Side-chain recognition between a nanobody and a DUF2922 protein

The target, a DUF2922 domain-containing protein from Schleiferilactobacillus: MMKKKTIKKLLKQQNQRTEYFYIQFSDGRTLEVPVQVSSSNTAAHDDLVDRIAHKTGTMTGQNGQVFDFKKIIHYDVEDTRRAGFGQ

The starting nanobody: QVQLAESGGGLVQAGGSLRLSCAASGRTSSLKIMGWFRQAPGKERDFVAGIFWSRGKTYYADSVKGRFTITRDNYKNTLYLQMDSLKPEDTAVYYCKGAARDSSSRLFYDVWGQGTLVTVSS

The site lay mainly on target strands bearing Tyr22, Gln24, Thr30, Glu32, His74 and Asp76, with Gly28 and Arg29 alongside and the segment around Gly84 at one edge. The binder met it with all three CDR loops and several framework residues. Numbering runs sequentially along each chain and follows no antibody scheme. Every structure and binding outcome here was computed, and none was measured.

Round 1. The edit F52H changed the binder's Phe52, in CDR2, which rested against target Tyr22, His74, Tyr75 and Asp76. In this model, it appeared to leave the binder far worse at binding the target, and the starting design remained the running best. The variant could not be placed reliably on the target. Histidine keeps a flat ring but is smaller and more polar, so it probably replaced the phenyl surface poorly.

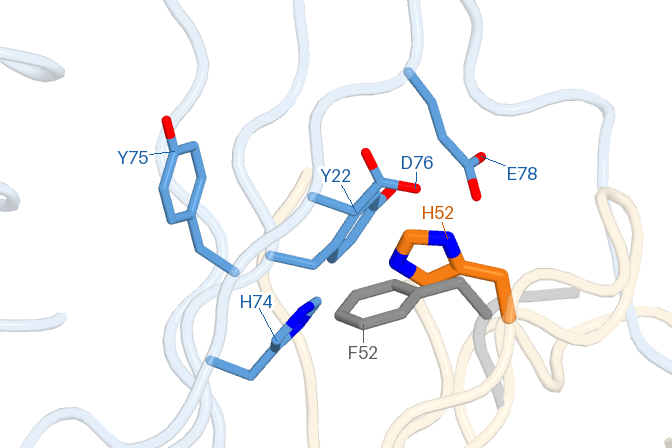
F52H beside target Tyr22, His74, Tyr75 and Asp76, with the old side chain gray, the new one orange and target residues blue. These views use one predicted model apiece and draw its polar contacts as dashes; the text follows the consensus of the predictions, so the two can differ.

Round 2. I33S+K97L altered binder Ile33 in CDR1, which touched target Tyr22, and Lys97 in CDR3, which hydrogen-bonded to target Thr30 and the Gly28 backbone. With the running best as the baseline, the pair sharply lowered predicted affinity and was dropped. No dependable arrangement of the complex emerged. Serine offers little nonpolar surface and leucine's side chain cannot donate hydrogen bonds, so either edit, or both, could have been responsible.

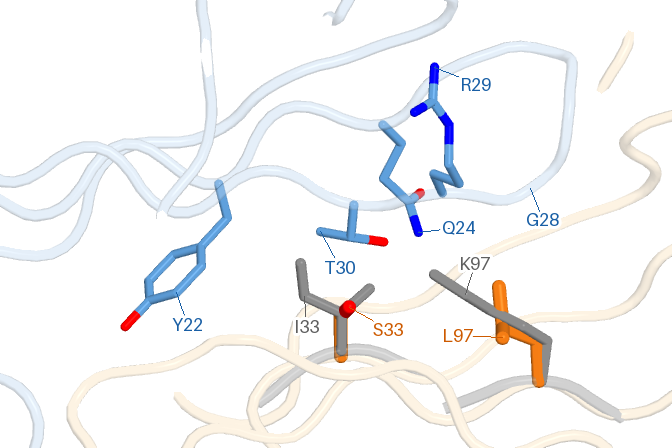
I33S+K97L with target Tyr22, Gln24, Gly28 and Thr30.

Round 3. W53I replaced binder Trp53, a CDR2 residue lying against target Phe85. The binder bearing it was predicted to engage the target more tightly than the running best did, and it became the new running best. Ile53 touched target Gly84 instead. A compact hydrophobic group may have fitted this edge more easily than the bulky indole, although the exchange of contacts alone did not explain the gain.

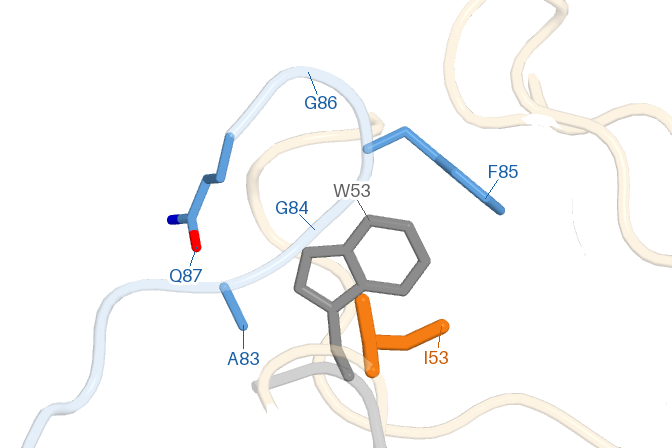
W53I near target Ala83, Gly84 and Phe85.

Round 4. S54R changed the neighbouring CDR2 residue, Ser54, which hydrogen-bonded to target Glu78. In this model, the edit appeared to leave the binder better at binding, and it was carried forward with W53I. Arg54 lay against target Arg82, despite their like charges. Elsewhere, binder Ser29 formed a backbone-to-backbone hydrogen bond with target Gly84, binder Lys32 bonded to the Arg82 backbone, and binder Ile33 reached Gln24, while Phe52 lost touch with target Tyr75. The benefit may have come from this wider settling of the loops, since the pairing of two positive charges would not readily account for it.

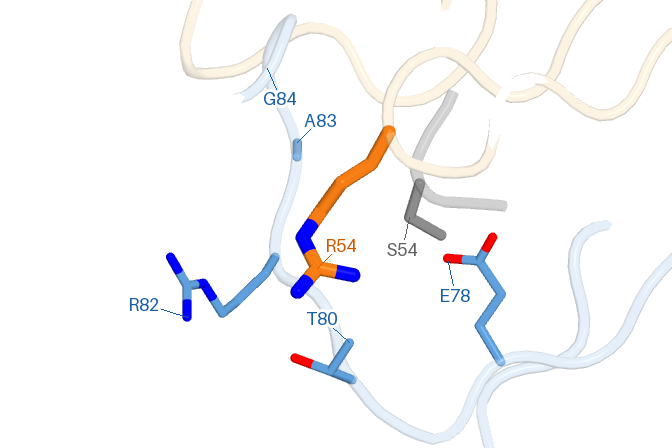
S54R among target Glu78, Arg82, Ala83 and Gly84.

Round 5. F52Y added a hydroxyl to binder Phe52, then in contact with target Tyr22, His74 and Asp76. Against the running best, it greatly lowered computed affinity and was discarded. The model gave no trustworthy placement for the variant. Since tyrosine retains the whole phenyl ring, aromatic character was evidently not enough; the site may have lacked room or a bonding partner for the hydroxyl.

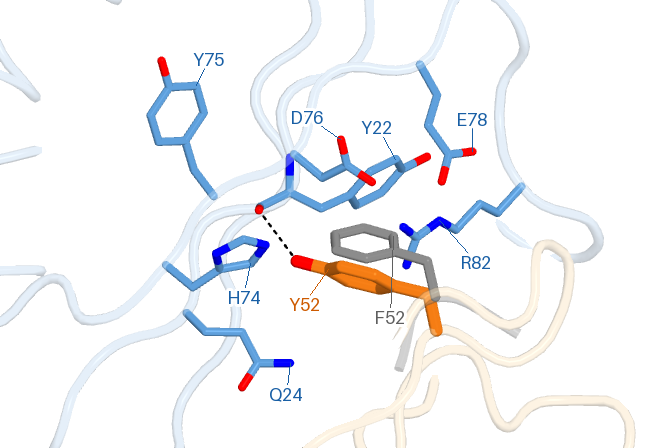
F52Y with target Tyr22, Gln24, His74 and Asp76.

Round 6. K97G+F108L changed two CDR3 residues: Lys97, hydrogen-bonded to target Gly28 and Thr30, and Phe108, which covered target Tyr22, Thr30 and Glu32. The binder bearing both was predicted to engage the target far less tightly, so neither was kept. Its position on the target was uncertain. Losing the lysine's amine and losing the aromatic ring were both plausible causes. This round and round 2 cast suspicion on the removal of Lys97, but neither isolated it.

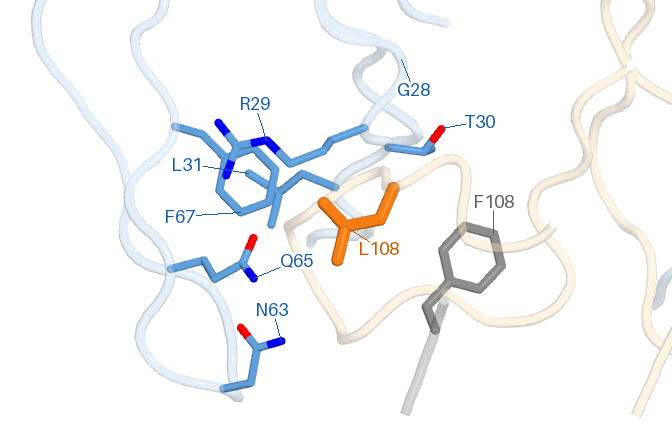
F108L, from K97G+F108L, with target Arg29, Thr30 and Leu31.

Round 7. F52D put a carboxylate in place of binder Phe52, whose ring met target Tyr22, His74 and Asp76. In this model, the edit appeared to leave the binder much worse at binding, and the running best stood. No credible complex was obtained. Aspartate gave up the ring and would have brought negative charge near target Asp76, probably compounding the poor fit of polar groups here.

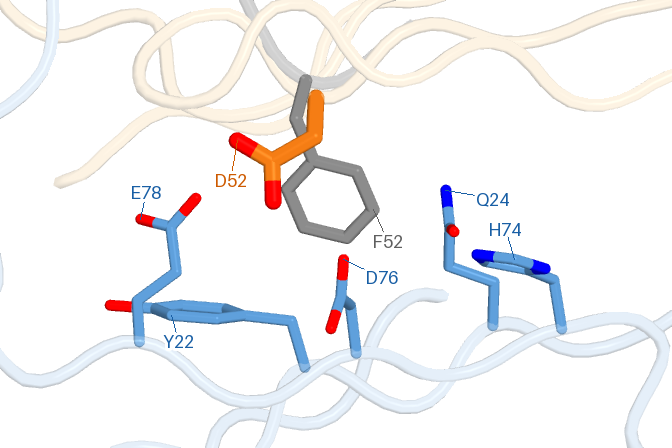
F52D beside target Tyr22, His74, Asp76 and Glu78.

Round 8. L31Y replaced binder Leu31 in CDR1, whose backbone hydrogen-bonded to that of target Gly84. Relative to the running best, it kept predicted affinity near baseline and was not adopted. Tyr31 made no persistent target contact. Binder Ser29 also lost its bond to Gly84, Ile33 its contact with target Gln24, and Arg101 its contact with target Arg81. That these losses cost so little suggested they were peripheral to recognition.

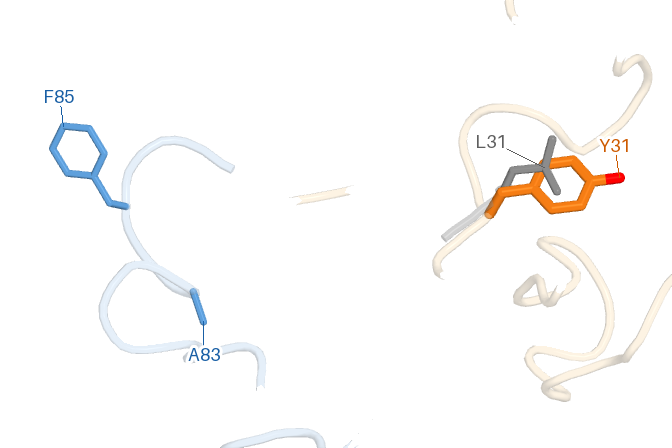
L31Y near target Ala83 and Phe85.

Round 9. I33V+R55S shortened two binder side chains. Ile33 touched target Tyr22 and Gln24, while Arg55, in CDR2, formed salt bridges with target Asp76 and Glu78 and a hydrogen bond to the Val77 backbone. The binder bearing the pair was predicted to engage the target more tightly, and it became the running best, retaining W53I and S54R. Val33 sat against Tyr22 and Thr30, and Ser55 hydrogen-bonded to Asp76. Binder Phe52 regained target Tyr75, Arg54 reached Glu78, and Lys57 bonded to the Tyr75 backbone, while CDR1 lost hydrogen bonds to the backbones of target Gly84 and Thr80. Smaller side chains may have let CDR2 settle more snugly on the strand, outweighing the lost salt bridges, but neither edit could be credited alone.

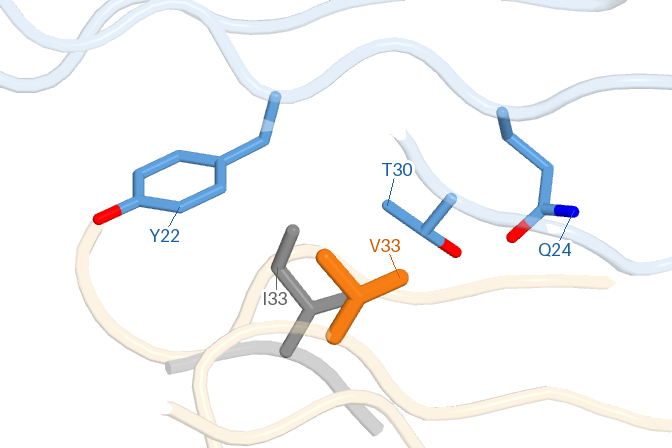
I33V, from I33V+R55S, with target Tyr22, Gln24 and Thr30.

Round 10. R106Y changed binder Arg106, a CDR3 residue that only grazed target Gln62. In this model, the edit appeared to leave the binder no better or worse at binding, and it was not retained. Tyr106 was similarly remote, and binder Phe108 lost a backbone hydrogen bond to Gln62. Position 106 probably lay too far outside the interface for its charge or shape to matter much.

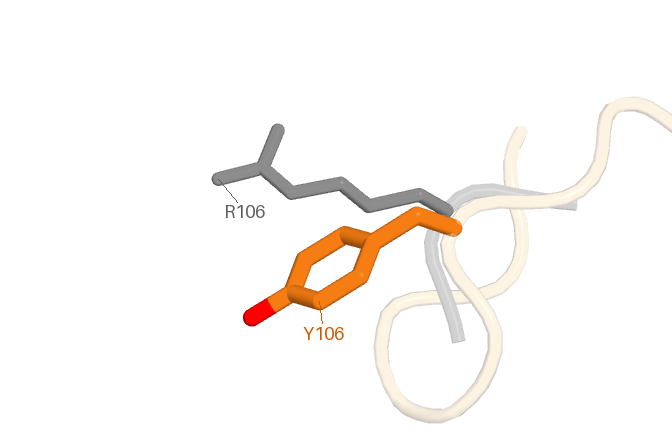
R106Y, with no target residue close enough to be drawn.

Round 11. R101F replaced binder Arg101 in CDR3, which formed a salt bridge with target Glu32 and both leaned on and hydrogen-bonded to Tyr20. With the running best as the baseline, it steeply lowered predicted affinity and was set aside. The model could not settle on a binding arrangement. A phenyl ring might still have touched Tyr20, but it could supply neither the charge nor the hydrogen-bond donors, which were the likely requirement.

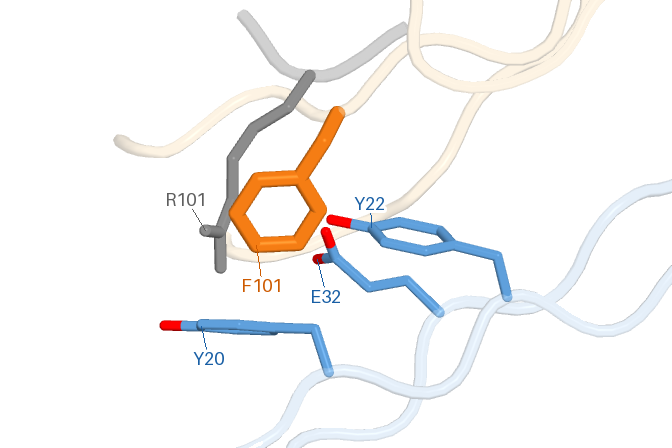
R101F with target Tyr20, Tyr22 and Glu32.

Round 12. L107F enlarged binder Leu107, another CDR3 residue in only marginal contact with target Gln62. The binder bearing it was predicted to engage the target about as tightly as the running best, which stayed in place. Phe107 reached target Asn63. A ring laid against a polar loop residue presumably buried too little nonpolar surface to help.

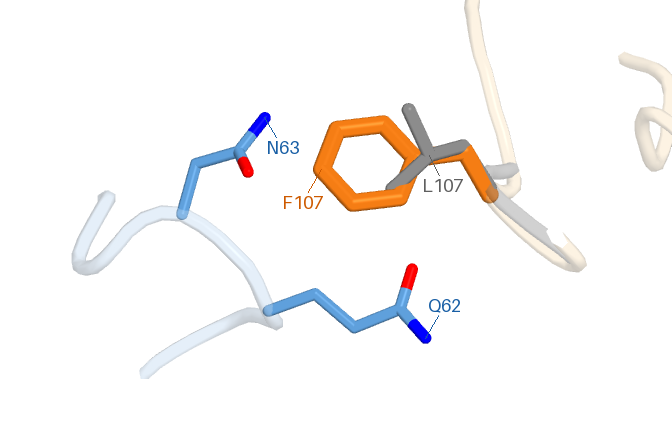
L107F beside target Gln62 and Asn63.

Round 13. D110T changed binder Asp110 in CDR3, which lay against target Arg29 and hydrogen-bonded to the Thr30 backbone. In this model, the edit appeared to leave the binder far worse at binding, and it was dropped. The variant had no reliable docked position. Neutral, branched threonine may have been unable to reproduce the backbone bond, and it also removed a negative charge beside Arg29.

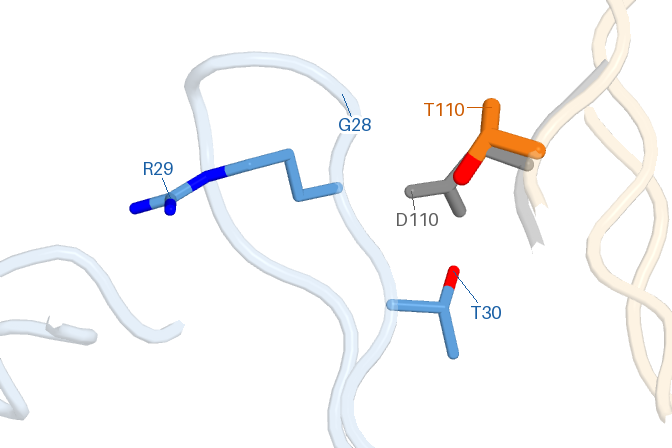
D110T with target Gly28, Arg29 and Thr30.

Round 14. R106Q substituted a neutral amide for binder Arg106, at the fringe of target Gln62. Compared with the running best, it kept computed affinity roughly at baseline and was not taken up. Gln106 likewise only brushed Gln62. With arginine, tyrosine and glutamine faring alike, this side chain seemed to contribute little.

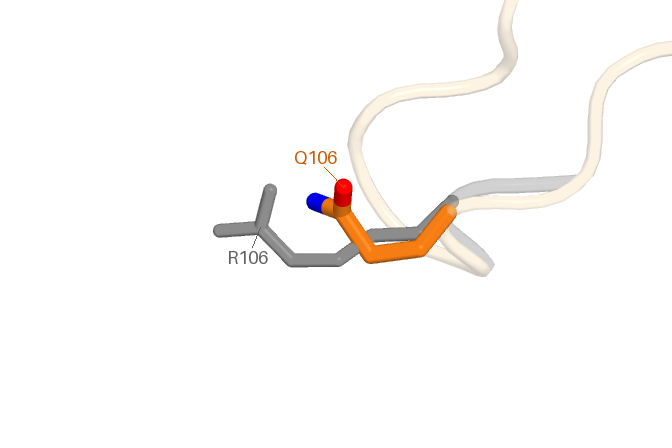
R106Q, with no target residue near enough to appear.

Round 15. F52L exchanged binder Phe52, resting on target Tyr22, His74, Tyr75 and Asp76, for an aliphatic residue. The binder bearing it was predicted to engage the target much less tightly, and the running best was unchanged. Its placement could not be trusted. Leucine is hydrophobic but smaller and not flat, so nonpolar character alone was apparently insufficient.

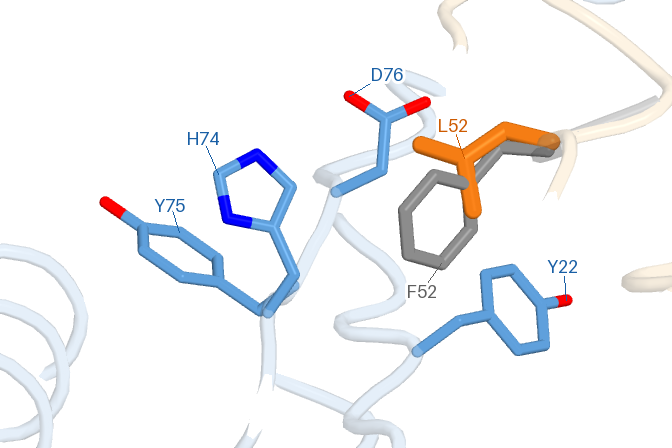
F52L among target Tyr22, His74, Tyr75 and Asp76.

Round 16. F52I introduced a side chain branched close to the backbone at binder position 52, where the ring touched the same target residues. In this model, it appeared to leave the binder far worse at binding, and it was not kept. Again no convincing complex emerged. Taken with histidine, tyrosine, aspartate and leucine, the result implied a site that needed the size, flatness and nonpolar edge of phenylalanine together.

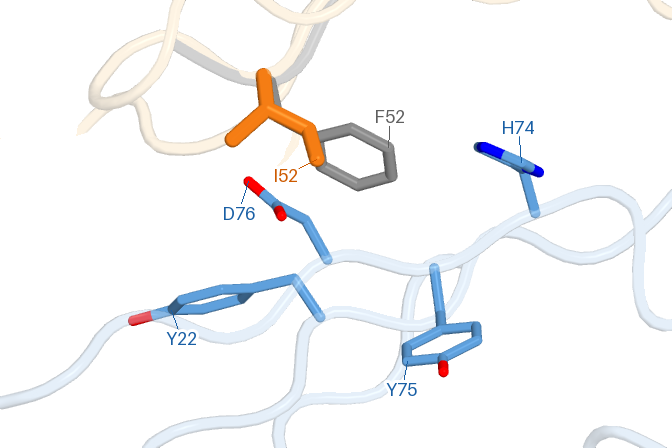
F52I against target Tyr22, His74, Tyr75 and Asp76.

The best design overall came from round 9 and carried I33V+W53I+S54R+R55S. It was predicted to bind far better than the starting nanobody, with a confidently modelled interface.

Its sequence: QVQLAESGGGLVQAGGSLRLSCAASGRTSSLKVMGWFRQAPGKERDFVAGIFIRSGKTYYADSVKGRFTITRDNYKNTLYLQMDSLKPEDTAVYYCKGAARDSSSRLFYDVWGQGTLVTVSS

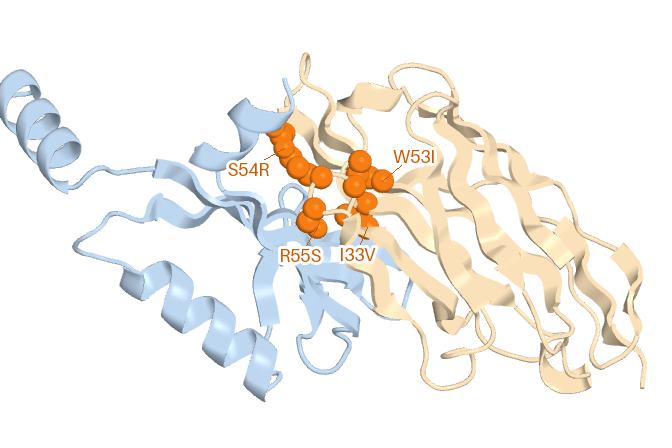
The whole final complex, with the target pale blue, the binder pale orange and side chains that differ from the start as orange spheres.

The predictions favored a binder that held the target's strands through three residues in particular: Phe52, an unsubstituted phenyl ring over Tyr22 and His74 to Asp76; Arg101, a positive hydrogen-bond donor for Glu32 and Tyr20; and Asp110, a carboxylate at Arg29 and the Thr30 backbone. Binder Lys97, bonding to target Gln24, Gly28 and Thr30, and aromatic Phe108 also looked worth preserving, though both were changed only in paired edits. Binder Phe37, Phe47, Tyr59 and Trp112 supplied further aromatic contacts that went untested.

Around this core, the predictions favored compact, hydrophobic Ile53 and long Arg54, which finally lay against target Glu78 and Ala83. They also favored small nonpolar Val33 together with small polar Ser55, which bonded to target Asp76. The substitutions tried at binder positions 31, 106 and 107 offered no clear gain. The changes to avoid, on this computed evidence, were replacing Phe52, even with a close relative, and giving up the charged hydrogen-bonding groups at 101 and 110.